# A nanobody against a Desulfuromonadales disulfide oxidoreductase

The starting design was a 126-residue nanobody whose three CDR loops sat against two helical stretches and the tail of its target, a disulfide oxidoreductase from Desulfuromonadales. All structures and binding effects described here were predicted by computation, not measured in a laboratory.

Target: MNLKVNKNMTFKDVLDMGPEVVQVFVKYNMGCVGCAAAKFESIEQGAKAHGVNLDDLLRDLNNALND

Starting nanobody: EVQLLESGGGLVQAGDSLRLSCAASGRTSDILRMGWFRQAPGKEREFVAAILWLIGKPYYADSVKGRFTISRDNAKNTVYLQMNSLKPEDTAIYYCAALLLRSGGRSRDRDDYDYWGQGTQVTVSS

Numbering runs sequentially along each chain, without an antibody scheme. In CDR1, D30 and R33 formed salt bridges with target K27 and D67, while L32 rested on target A64. CDR2 covered target P19 to V26, largely through L52, L54 and I55. In CDR3, L101 packed against target V24, D60 and A64, the backbone at 101 and 102 hydrogen-bonded to target N63, and R106 and S107 met target D67.

All mutations were in the nanobody, and each mutant was compared with its parent, the best design up to that point.

## S29Y+L101I

Predicted affinity increased. S29 had made no steady contact, whereas Y29 brushed target K27. I101 kept the contacts with target V24, D60 and N63, exchanging A64 for Q23 and K27. Isoleucine branches closer to the backbone than leucine, which may suit this surface, though neither mutation was isolated. Despite some contacts lost by binder R33, I55 and R106, this mutant became the parent.

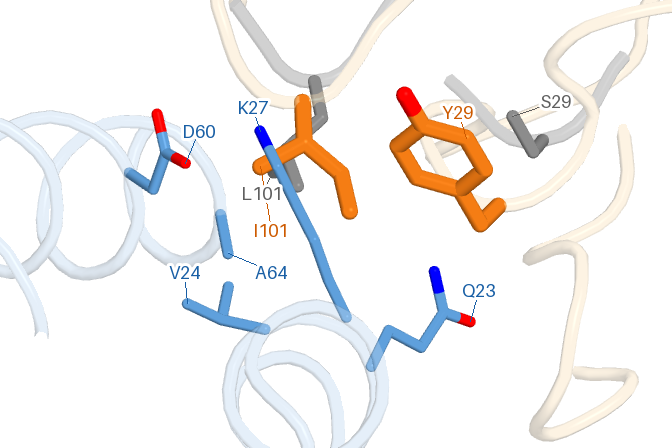
S29Y+L101I near target Q23, V24, K27, D60 and A64, with old side chains gray, new ones orange and target residues blue. These views use one predicted model apiece and draw its polar contacts as dashes; the text counts only contacts that most of the models share.

## I101L+G104S

Predicted affinity decreased sharply, and no reliable binding pose emerged. I101 had packed against both target helices, while G104 only grazed target N63. Leucine had been workable in the starting design, so suspicion falls partly on G104S: glycine permits backbone turns that other residues resist.

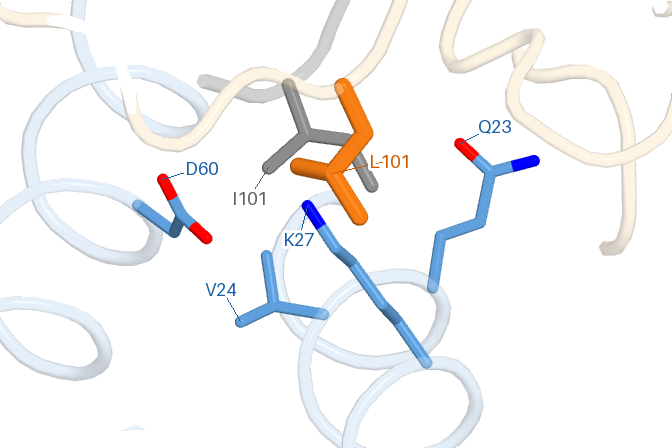
I101L beside target Q23, V24, K27 and D60.

## L32W+R33T

The pair brought a large decrease in predicted affinity and left the pose uncertain. L32 had lain against target A64, with its backbone bonded to Q23, and tryptophan may have been too bulky there. Threonine lacks the charge and reach that R33 used to pair with target D67.

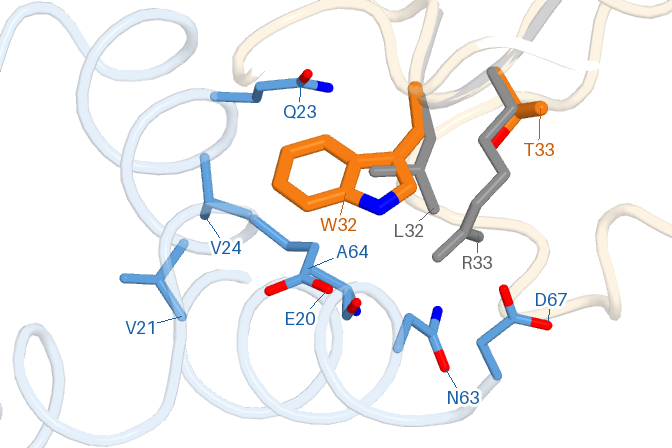
L32W+R33T laid onto the parent's pose, with target E20, V21, Q23, V24, N63, A64 and D67.

## I55M+G104T

Predicted affinity fell steeply, with no dependable placement on the target. I55 had covered target P19 and V22, a nonpolar patch that flexible methionine might fit less snugly. Threonine at 104 may also have strained the loop near target N63.

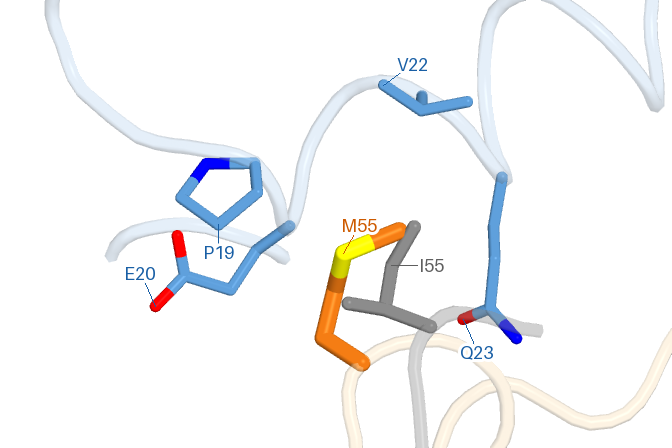
I55M with target P19, E20, V22 and Q23.

## I101V+R106Y

This mutant had much lower predicted affinity and no trustworthy pose. Valine is a carbon shorter than I101 and may not have spanned target V24, K27 and D60. Tyrosine removed a positive charge near target D67, although R106 had touched it only lightly.

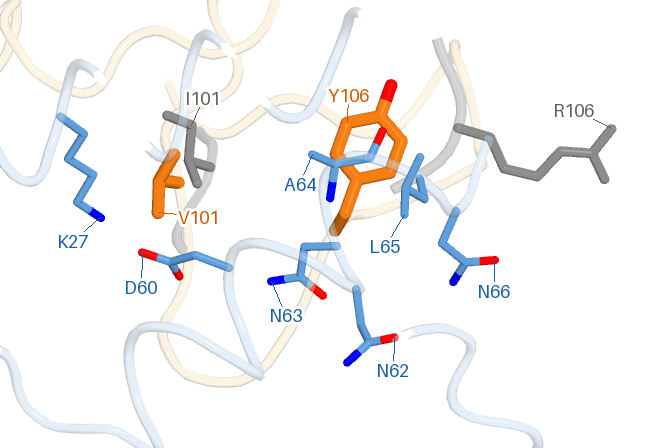
I101V+R106Y overlaid on the parent's pose, near target K27, D60 and N62 to N66.

## D30S+R102L

Predicted affinity decreased greatly, and the docking became unreliable. Serine could not reproduce the salt bridge from D30 to target K27. R102 had bonded to target N63 through its backbone, which leucine could in principle retain, so the lost salt bridge is the simpler inference.

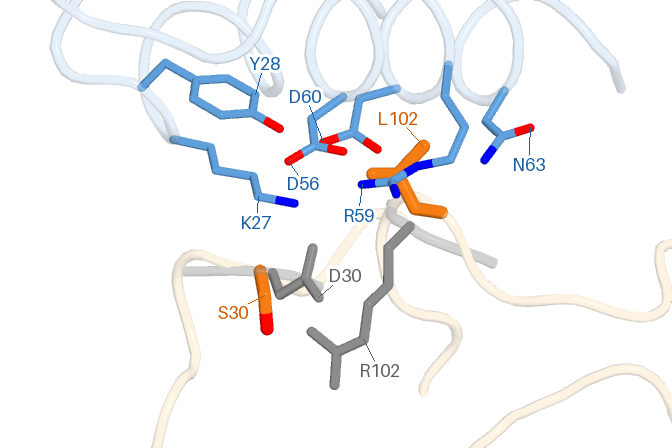
D30S+R102L on the parent's pose, with target K27, Y28, D56, R59, D60 and N63.

## Y59F+S103F

A large drop in predicted affinity followed, without a credible pose. Y59 had only skimmed target E20 and D67, and S103 target N63. Such faint contacts explain little, though both mutations replaced hydroxyl-bearing residues with purely nonpolar ones beside a polar surface.

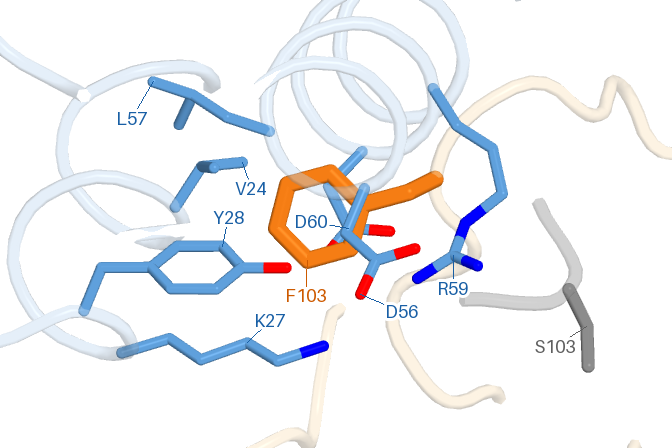
S103F superimposed on the parent's pose, among target V24, K27, Y28, D56, L57, R59 and D60.

## R102K+G104L

Predicted affinity was far below the parent's, and the complex could not be placed with confidence. Both positions had met target N63, R102 through a backbone hydrogen bond and G104 only marginally. Lysine preserved the charge, making leucine in place of glycine the more drastic change and perhaps the more disruptive.

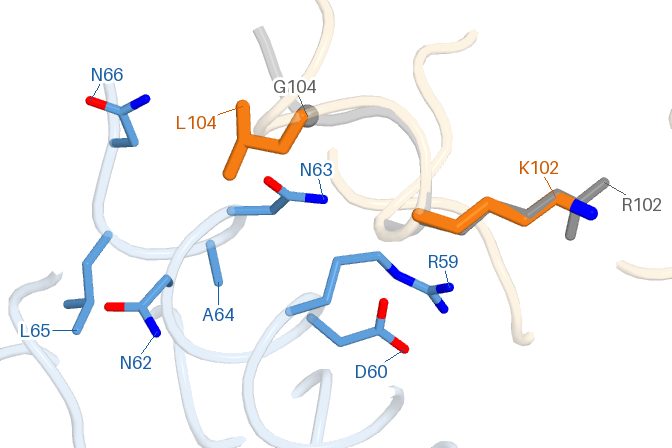
R102K+G104L laid onto the parent's pose, near target R59, D60 and N62 to N66.

## I31V+G105D

These mutations decreased predicted affinity substantially, leaving no clear pose. I31 had just reached target Q23, and G105 target N66 and D67. Aspartate may have been repelled by D67, or the loop may have needed glycine's flexibility.

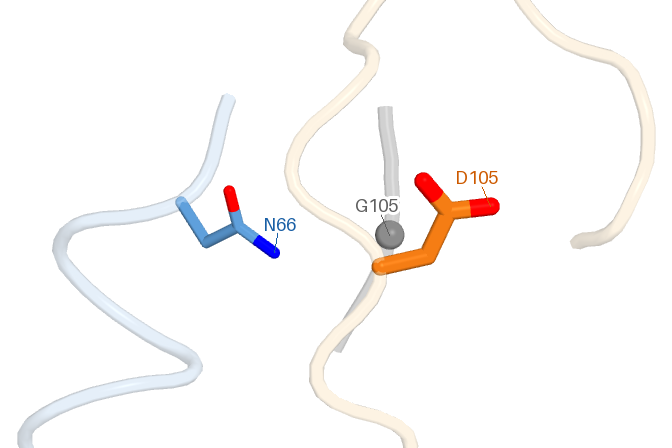
G105D overlaid on the parent's pose, next to target N66.

## L54D+R106Q

Predicted affinity dropped heavily, and no convincing pose remained. L54 had packed against target Q23 and V26, where burying a carboxylate would probably be costly. Glutamine also removed the positive charge at 106, beside target D67.

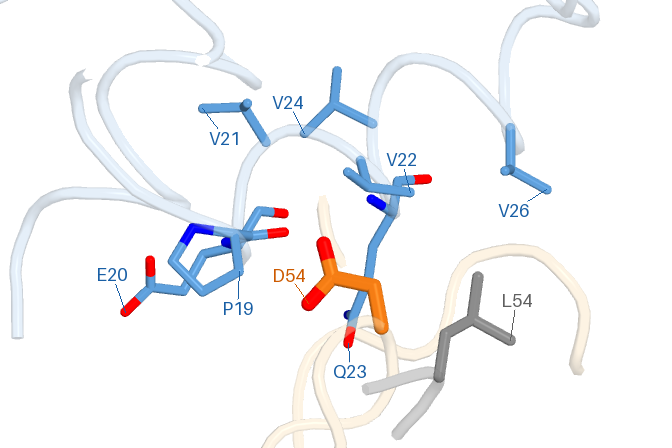
L54D on the parent's pose, with target P19 to V24 and V26.

## R33Q+G104S

The result was a steep decrease in predicted affinity and an undetermined pose. Glutamine can hydrogen-bond but cannot replace the salt bridge from R33 to target D67. With the glycine near target N63 replaced too, the cause remained ambiguous.

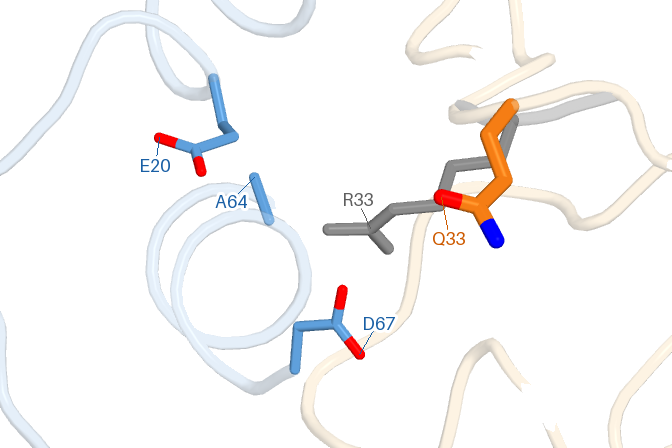
R33Q superimposed on the parent's pose, with target E20, A64 and D67.

## Y59R+R106K

Predicted affinity increased, and this mutant became the parent. Where Y59 had grazed target E20 and D67, binder R59 formed a salt bridge with D67. K106 stayed positive and lightly touched target N66 and D67. Binder I55 regained packing on target Q23 as I101 lost it. The new charge pair is the likeliest explanation, although it was not tested alone.

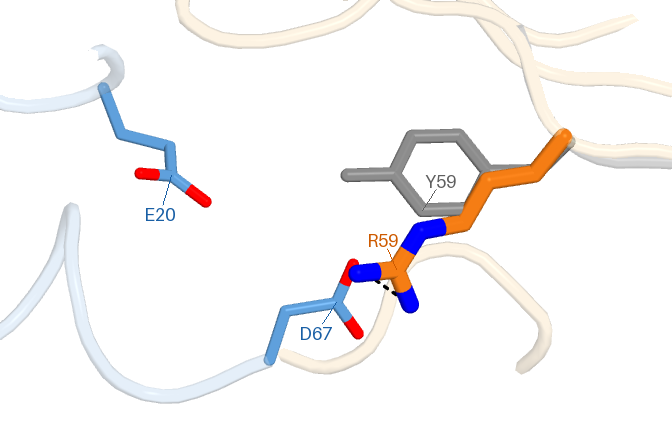
Y59R with target E20 and D67.

## L52H+I55L

Predicted affinity decreased. H52 only brushed target E20 and Q23, against which L52 had packed. L55 kept target P19 but traded V22 and Q23 for E20. Binder L32 and W53 lost backbone bonds to target Q23, and L54 left target V26, while I31 and I101 gained contacts with Q23. The gains apparently did not offset a looser CDR2.

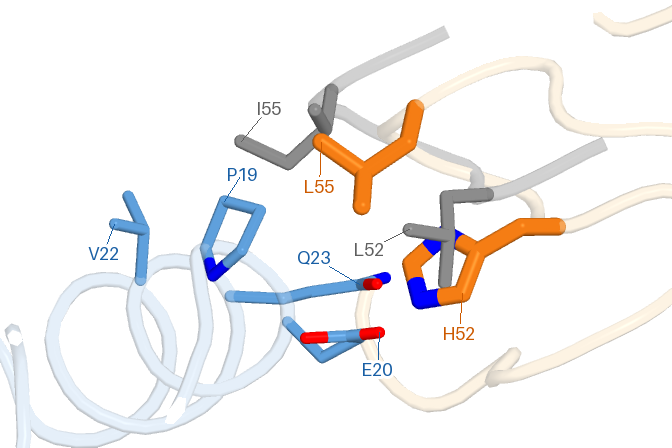
L52H+I55L beside target P19, E20, V22 and Q23.

## Y29F+R33L

Predicted affinity fell by a wide margin, and the pose was no longer credible. Y29F removed only a hydroxyl from a residue grazing target K27. R33L eliminated a salt bridge to target D67, making it the more probable cause.

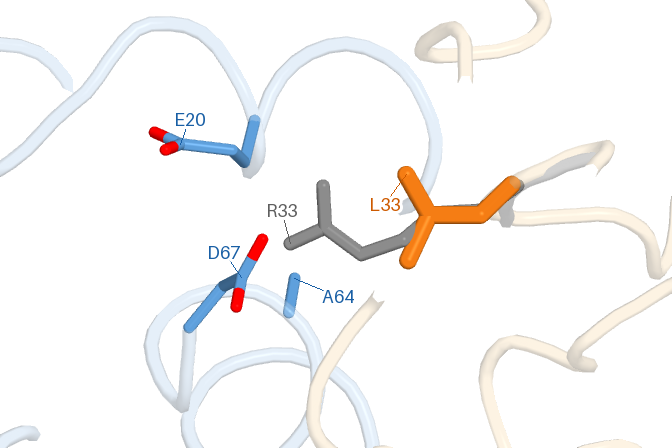
R33L with target E20, A64 and D67.

## L32H+G105K

This pair greatly decreased predicted affinity and gave no reliable complex. Histidine put a polar ring where L32 had packed on target A64. Lysine might have complemented nearby target D67, but like aspartate it sacrificed the glycine at 105, so loop shape may matter more there than charge.

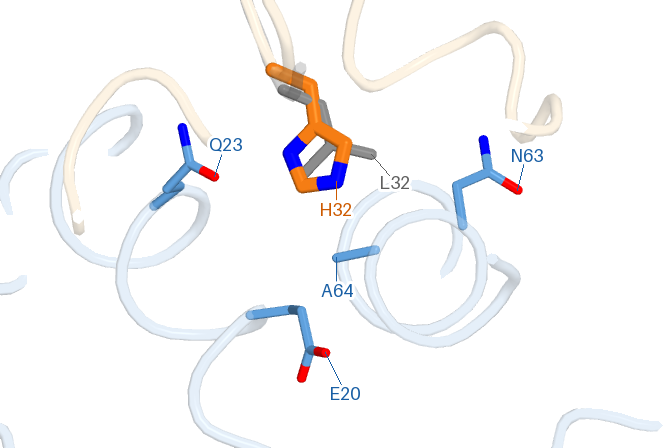
L32H near target E20, Q23, N63 and A64.

## L52N+W53Y

Predicted affinity increased, and the mutations were kept. N52 only brushed target E20, giving up the packing of L52, and Y53 lost the backbone bond from W53 to target Q23. Elsewhere, binder L54 shifted from target V26 to V22, I101 regained target Q23, and K106 hydrogen-bonded to the backbone of target D67. Binder L32 lost its bond to target Q23, and I55 left target V22. The local contacts do not explain the gain; the smaller side chains may have let the loops settle differently.

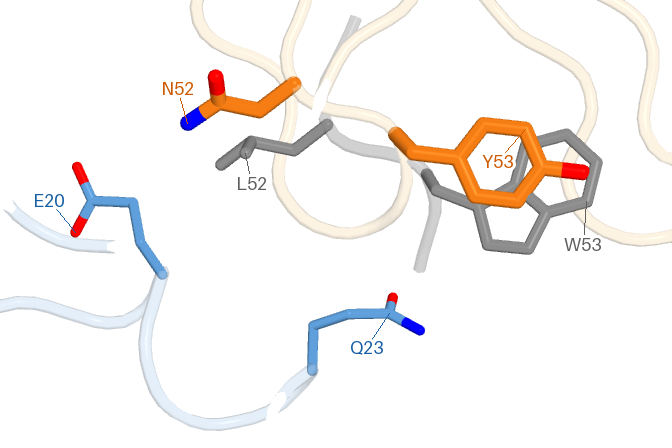
L52N+W53Y with target E20 and Q23.

## The final design

The best design carried S29Y+L52N+W53Y+Y59R+L101I+R106K. Its predicted affinity was far higher than the starting design's, though the modelled interface was only moderately confident.

Final nanobody: EVQLLESGGGLVQAGDSLRLSCAASGRTYDILRMGWFRQAPGKEREFVAAINYLIGKPRYADSVKGRFTISRDNAKNTVYLQMNSLKPEDTAIYYCAALLIRSGGKSRDRDDYDYWGQGTQVTVSS

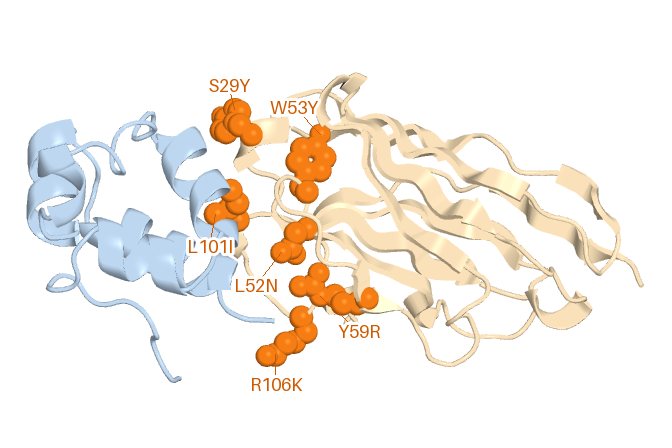
The final complex, with the target pale blue, the nanobody pale orange and side chains that differ from the start as orange spheres.

## What this target wants from a binder

The predictions favored positive and hydrogen-bonding groups around target D67: binder R33 and R59 for salt bridges, supported by K106 and S107. Target K27 was paired with acidic D30 and flanked by aromatic Y29.

Elsewhere they favored medium-sized aliphatic side chains: binder L32 on target A64, L54 on target V22 and Q23, I55 on target P19, and I101 across target Q23, K27 and D60. The binder backbone at 101 and 102 held target N63, while close packing at 52 proved dispensable.

The predictions argued against neutralizing binder positions 30, 33 or 106, placing rings at 32 or an acid at 54, and replacing G104 or G105. Because every mutation came with a partner, these preferences remain inferences, firmest for R33 and G104, where every replacement accompanied a large predicted loss.